# Mutating a minibinder against HypA

The target is the hydrogenase maturation nickel metallochaperone HypA from Flavobacteriaceae.

Target sequence: MKLSCEKCSKREFEVPNFTSEEKKNLSELKANNKLGELIQKIESLYDIESIDAKFSFMHINKKYGKCNRCNVDYLEGEYVECPKCKALNFNWKTEK

Starting binder: SKLLKKAIKFEEKLLQKVDEAKDKGEKVAEVGENLFALMVLVDEARKKGDKKPYEKEMYRLIKKMKKLLRESGAPEAKEMIQILDEIRKEIKNN

Every structure and every effect on binding described here is a computational prediction, not a measurement.

## D43N

What happens when D43N removes a charge from the binder's second helix?

Computed binding is about the same. Binder D43 sits near the like-charged target E49, whereas N43 is neutral and rests against target I51, so that repulsion appears to cost little. The starting design remains the incumbent, the best design so far and the parent of the next mutant.

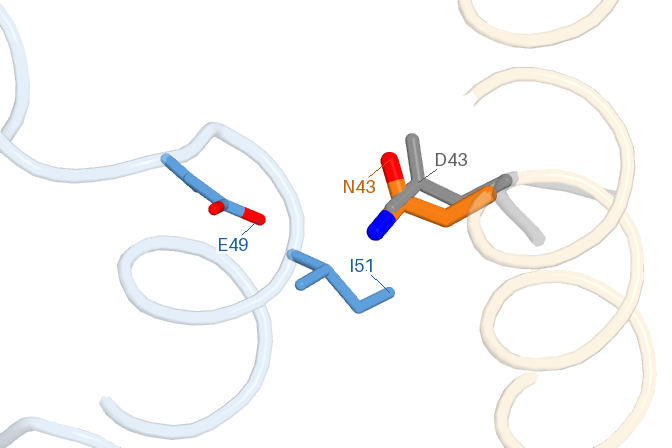
D43N is shown with the old side chain in gray, the new one in orange, and target E49 and I51 in blue. Dashes in these pictures mark polar contacts in a single prediction; the text goes by what most predictions agree on, which may be fewer bonds.

## V40W

How does V40W, on the same helix, affect the design?

It is predicted to impair binding and is dropped. Binder V40 lies against target F13 and I51, and with tryptophan the model cannot place the binder reliably. This hydrophobic patch may lack room for so large a ring.

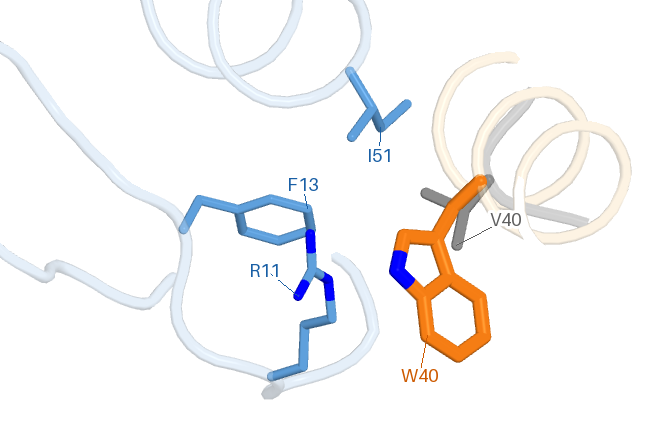
V40W is shown with target R11, F13 and I51.

## M39F

Does an aromatic ring one position earlier, M39F, make a difference?

The calculation has no real preference, so methionine stays. Both side chains lean on target K54, presumably along its hydrocarbon stem, and the ring finds no new partner.

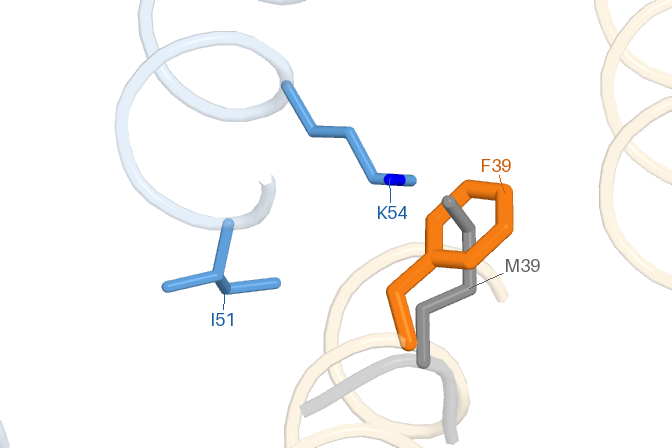
M39F appears beside target I51 and K54.

## L4Y and F36W

What follows from enlarging two residues with L4Y and F36W?

The mutant is less likely to bind, by the model, and is set aside. Binder L4, in a loop, has no lasting target contact, but F36 in helix 2 nestles among target C8, F13, I51, K54, F55 and M58. The mutant has no dependable docking position. An overfilled pocket is a plausible cause, although the mutations are not tested separately.

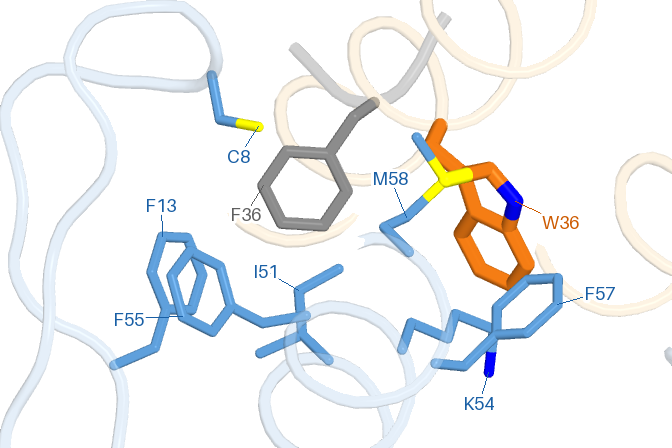
F36W is drawn among target C8, F13, I51, K54, F55, F57 and M58.

## K5E and L15Q

How does the binder fare with K5E and L15Q in helix 1?

Computed binding goes up, making this mutant the incumbent. Binder position 15 trades contact with target L35 for target K62, while binder I8 picks up L35. Position 5 has no steady partner before or after, though a negative charge might suit the target's many lysines from a distance. Neither mutation can be credited alone.

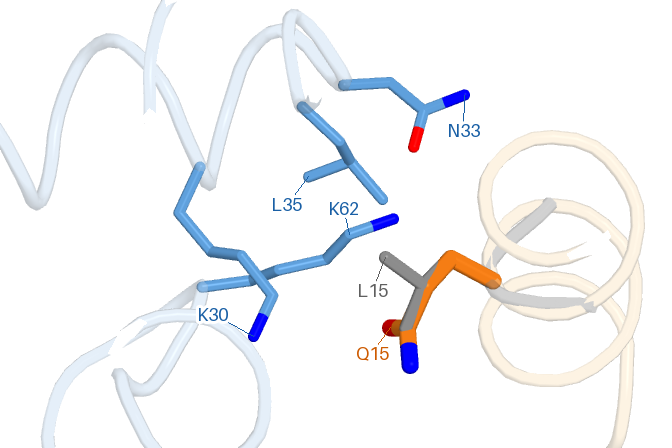
L15Q is shown near target K30, N33, L35 and K62.

## E33D and A37K

What do E33D and A37K do in helix 2?

The pair is favored by the calculation and joins the incumbent. Binder E33 lies against target K7 but by now lacks the salt bridge to target R69 that it makes in the starting design. The shorter D33 makes both contacts. Binder K37 also settles against target C8, which alanine only grazes. Better charge placement, added packing or both may be responsible.

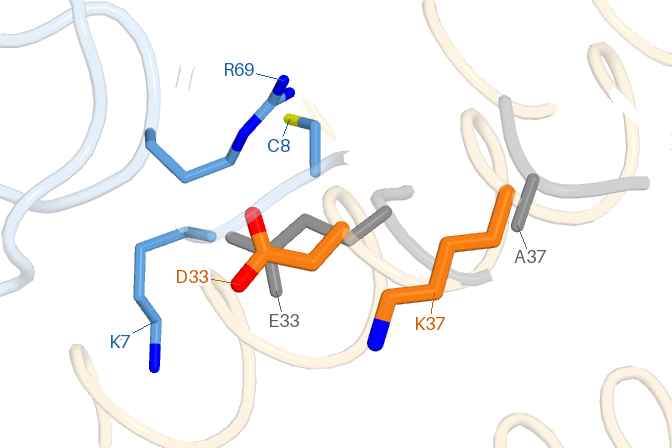
E33D and A37K appear with target K7, C8 and R69.

## G25I

What is the effect of G25I, in the loop between the first two helices?

Computed binding falls sharply, and glycine stays. Binder G25 only brushes target R69 and C70, while I25 presses on C70 and N71. Although binder D33 gains a salt bridge to target K7, binder A21 and K22 lose their backbone hydrogen bonds to target N71, and binder E11 leaves target F57. Glycine's small size or flexibility probably lets the neighboring backbone approach the target.

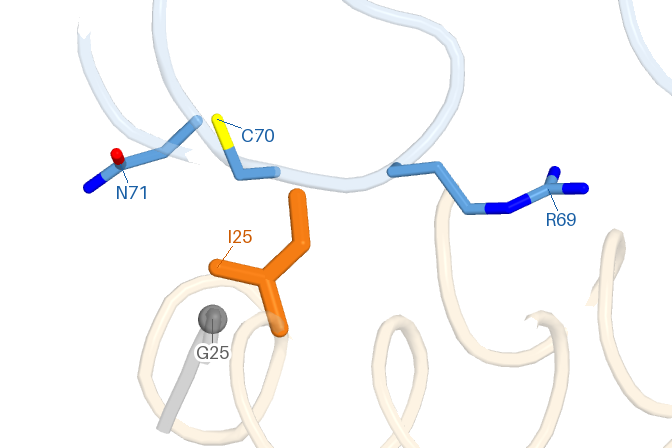
G25I is drawn beside target R69, C70 and N71.

## Q15L

What happens when Q15L returns leucine to helix 1?

This mutant is far superior by the score and becomes the incumbent. Binder Q15 touches target K30 and K62 and hydrogen-bonds to K62 and the N68 backbone. Leucine instead meets the hydrophobic target residues L35, F57 and M58. The binder shifts: its E12 gains packing and a salt bridge with target K54, and its Q16 bonds to the backbone of target N33. Binder I8 and E11 give up target L35, and I8 also leaves target G36.

Burying a nonpolar side chain here seems worth more than glutamine's hydrogen bonds. The earlier gain may therefore owe more to K5E than to L15Q, though the intervening mutations leave that uncertain.

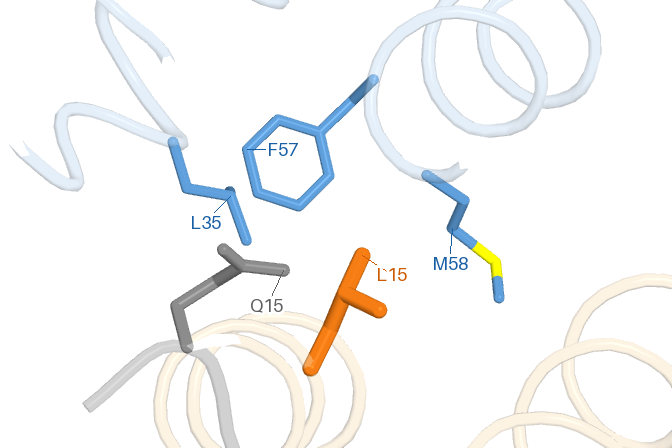
Q15L is shown with target L35, F57 and M58, with the old binder laid onto the new pose.

## D33Q and K37E

How does rearranging the charges of helix 2 with D33Q and K37E turn out?

The calculation strongly disfavors it, so the incumbent holds. Binder Q33 keeps target K7, adds C8 and hydrogen-bonds to the C85 backbone, but the salt bridge to target R69 is gone. Binder E37 scarcely reaches target C8. The binder moves, breaking its E12 away from target K54 and its L15 from target M58. Either mutation could be behind these losses.

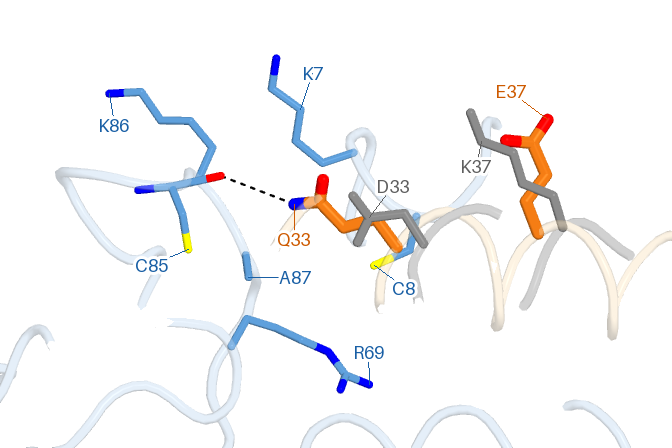
D33Q and K37E appear with target K7, C8, R69, C85, K86 and A87.

## D33L and F36M

What if the same helix receives D33L and F36M?

The pair is predicted to impair binding severely and is discarded. Binder L33 touches target K7 and A87 but cannot form a salt bridge with R69. Binder M36 stays in the pocket, gaining target H59 while losing I51 and K54. As the binder repositions, its E12 also loses target K54 and its L15 loses target F57. The missing charge and the missing ring may both matter.

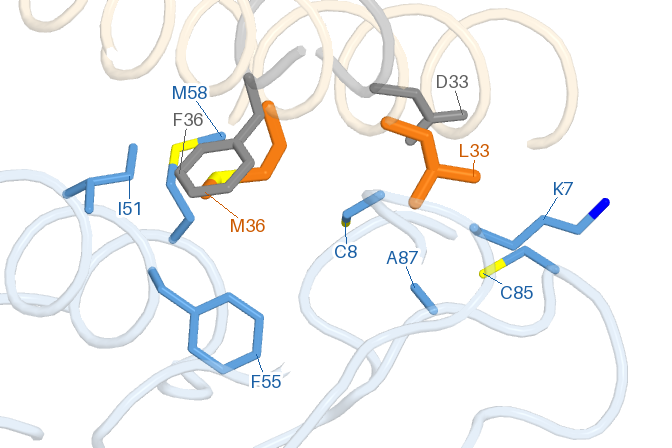
F36M and D33L are shown with target K7, C8, I51, F55, M58, C85 and A87.

## D23S and E44D

Do D23S in helix 1 and E44D in helix 2 alter the prediction?

Computed binding is essentially unchanged, and neither is kept. Both original residues barely reach the target. Binder S23 makes a backbone hydrogen bond to target N71, and binder D44 forms a salt bridge with target R11. Such peripheral polar contacts may do little more than replace interactions with water.

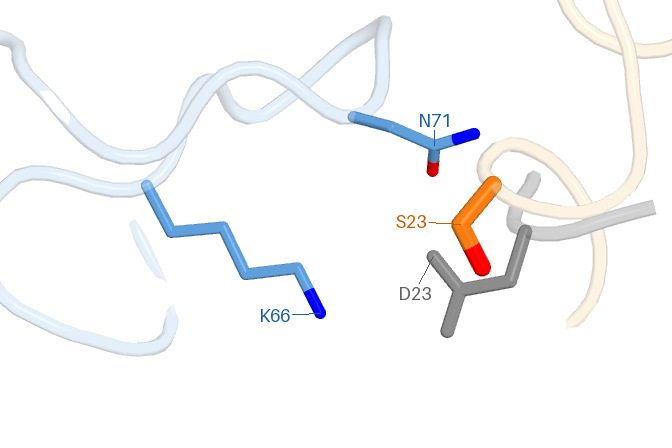
D23S is drawn near target K66 and N71.

## A29W and M39I

What comes of A29W and M39I, both in helix 2?

By the model, the mutant is much less likely to bind, and it is dropped. Binder A29 rests on target R69; W29 adds target N68 and a hydrogen bond to the R69 backbone. Binder I39 sits against target I51 and K54, which M39 now only skims. Yet the binder shifts, separating its E12 from target K54 and its L15 from target M58. The local gains seem to come at the expense of helix 1.

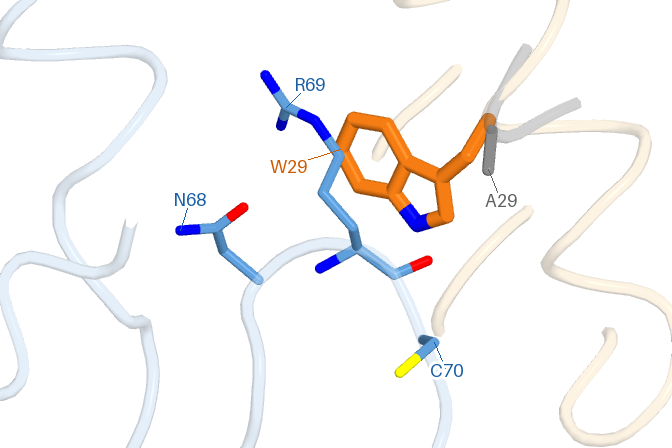
A29W appears beside target N68, R69 and C70.

## E26K

How much does reversing a charge early in helix 2, E26K, matter?

The mutant is about level with the incumbent by the score and is not adopted. Binder E26 forms a salt bridge with target R69, whereas K26 has no steady partner. That bridge looks dispensable, although new contact between binder M39 and target K54 may offset its loss.

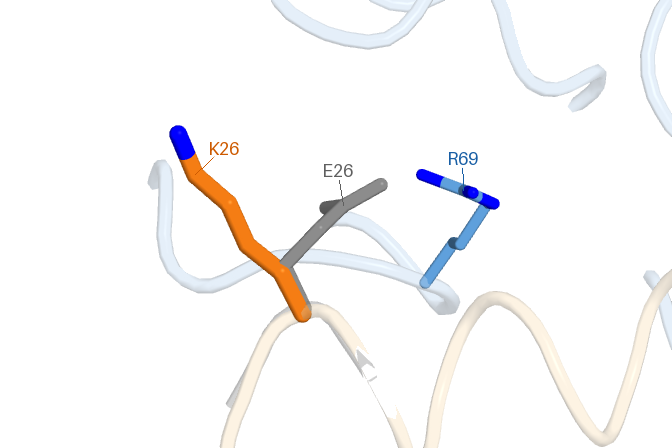
E26K is shown with target R69.

## E12Q

What does neutralizing a helix 1 glutamate with E12Q do?

Predicted binding holds steady, and E12 remains. Binder Q12 still lies along target K54, replaces the salt bridge with a hydrogen bond and also reaches target L35. Binder M39 gains contact with target I51 and K54. A neutral polar partner for K54 apparently suffices.

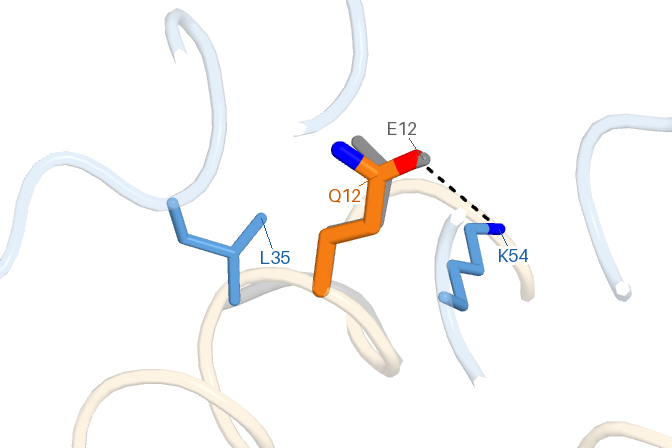
E12Q is drawn with target L35 and K54.

## A29E and V40E

How does helix 2 respond to two new glutamates, A29E and V40E?

Computed binding goes down, leaving the incumbent in place. Binder E29 still rests on target R69, but E40 abandons target F13 and I51 for a hydrogen bond to S9 and a salt bridge with R11. Among other rearrangements, binder D19 loses its bonds to target K30 and K62, and binder E26 its bridge to R69. Losing valine's hydrophobic fit is a reasonable explanation, but A29E may contribute.

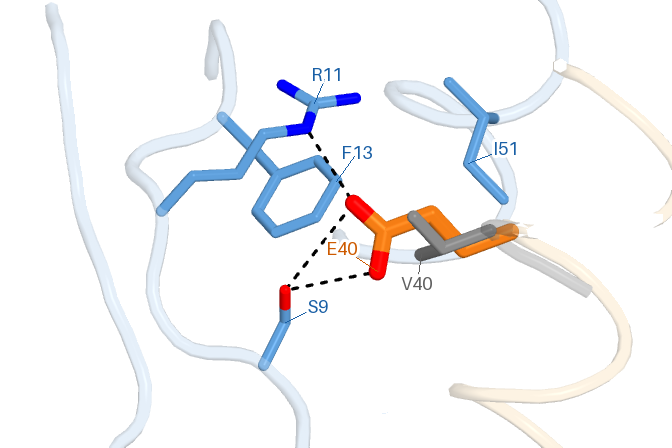
V40E appears among target S9, R11, F13 and I51.

## E30D

Does shortening a helix 2 acid with E30D change anything?

The calculation rates the two designs alike, so E30 stays. Binder D30 forms a salt bridge with target R69, which E30 hardly touches, but binder E26 loses its own bridge to that arginine. Binder Q16 and D23 gain contacts while D19 loses its bonds to target K30 and K62. The exchanges appear to cancel.

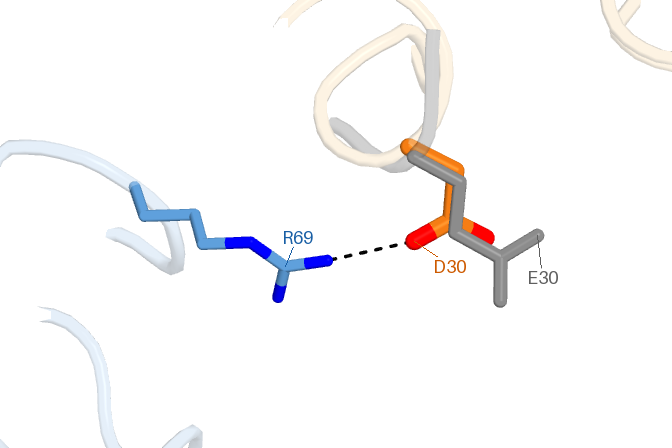
E30D is shown beside target R69.

## F36L and D43L

What results from placing two leucines in helix 2, F36L and D43L?

The mutant is far inferior by the score and is not kept. In the incumbent, F36 fills the pocket around target F13, F55 and M58, and D43 touches target I51 near E49. With the leucines, no reliable binding arrangement emerges. Since D43N is tolerated earlier, suspicion falls on the lost aromatic ring, though D43L cannot be cleared.

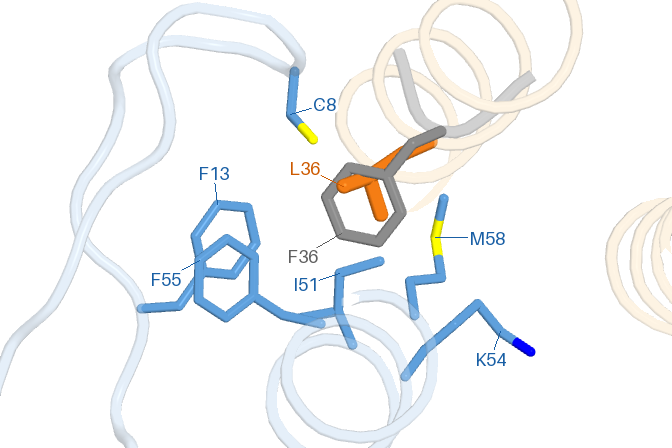
F36L is drawn among target C8, F13, I51, K54, F55 and M58.

## The final design and what HypA favors

The best design carries K5E, E33D and A37K, with leucine restored at position 15. By the model, it is far more likely to bind than the starting design, and its interface is predicted with confidence.

Final binder: SKLLEKAIKFEEKLLQKVDEAKDKGEKVAEVGDNLFKLMVLVDEARKKGDKKPYEKEMYRLIKKMKKLLRESGAPEAKEMIQILDEIRKEIKNN

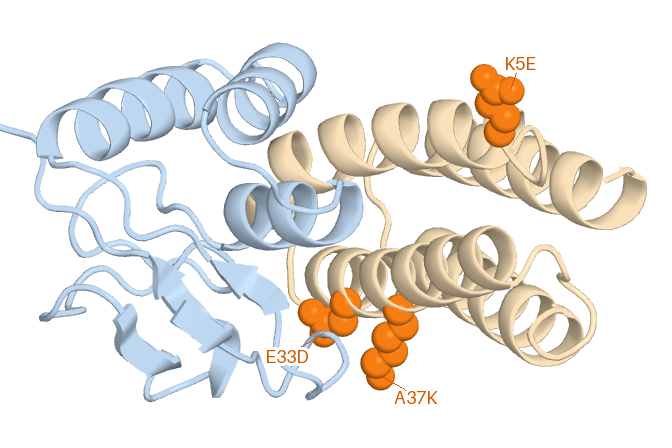
The final complex shows the target in pale blue and the binder in pale orange, with side chains that differ from the start as orange spheres.

The predictions favor a closely fitted hydrophobic center spread over two binder helices. Leucine at 15 covers target L35, F57 and M58, and clearly outperforms glutamine. Phenylalanine at 36 occupies the pocket of target C8, F13, I51, K54, F55 and M58; every mutant replacing it fares worse, although each carries a second mutation. Position 40 appears to need a compact nonpolar residue such as valine against target F13 and I51.

Around this center, the predictions favor aspartate at binder position 33, facing target R69, together with lysine at 37 against target C8, and glycine in the loop at 25. Binder position 12 can meet target K54 with either glutamate or glutamine. Extra peripheral salt bridges bring no evident predicted gain. The changes to avoid are bulk at binder positions 25 and 40 and, less certainly, bulk at 29, charge at 40 and loss of the acid at 33. Added local contacts do not raise computed binding in the mutants where helix 1 loses its hold on target F57 or M58.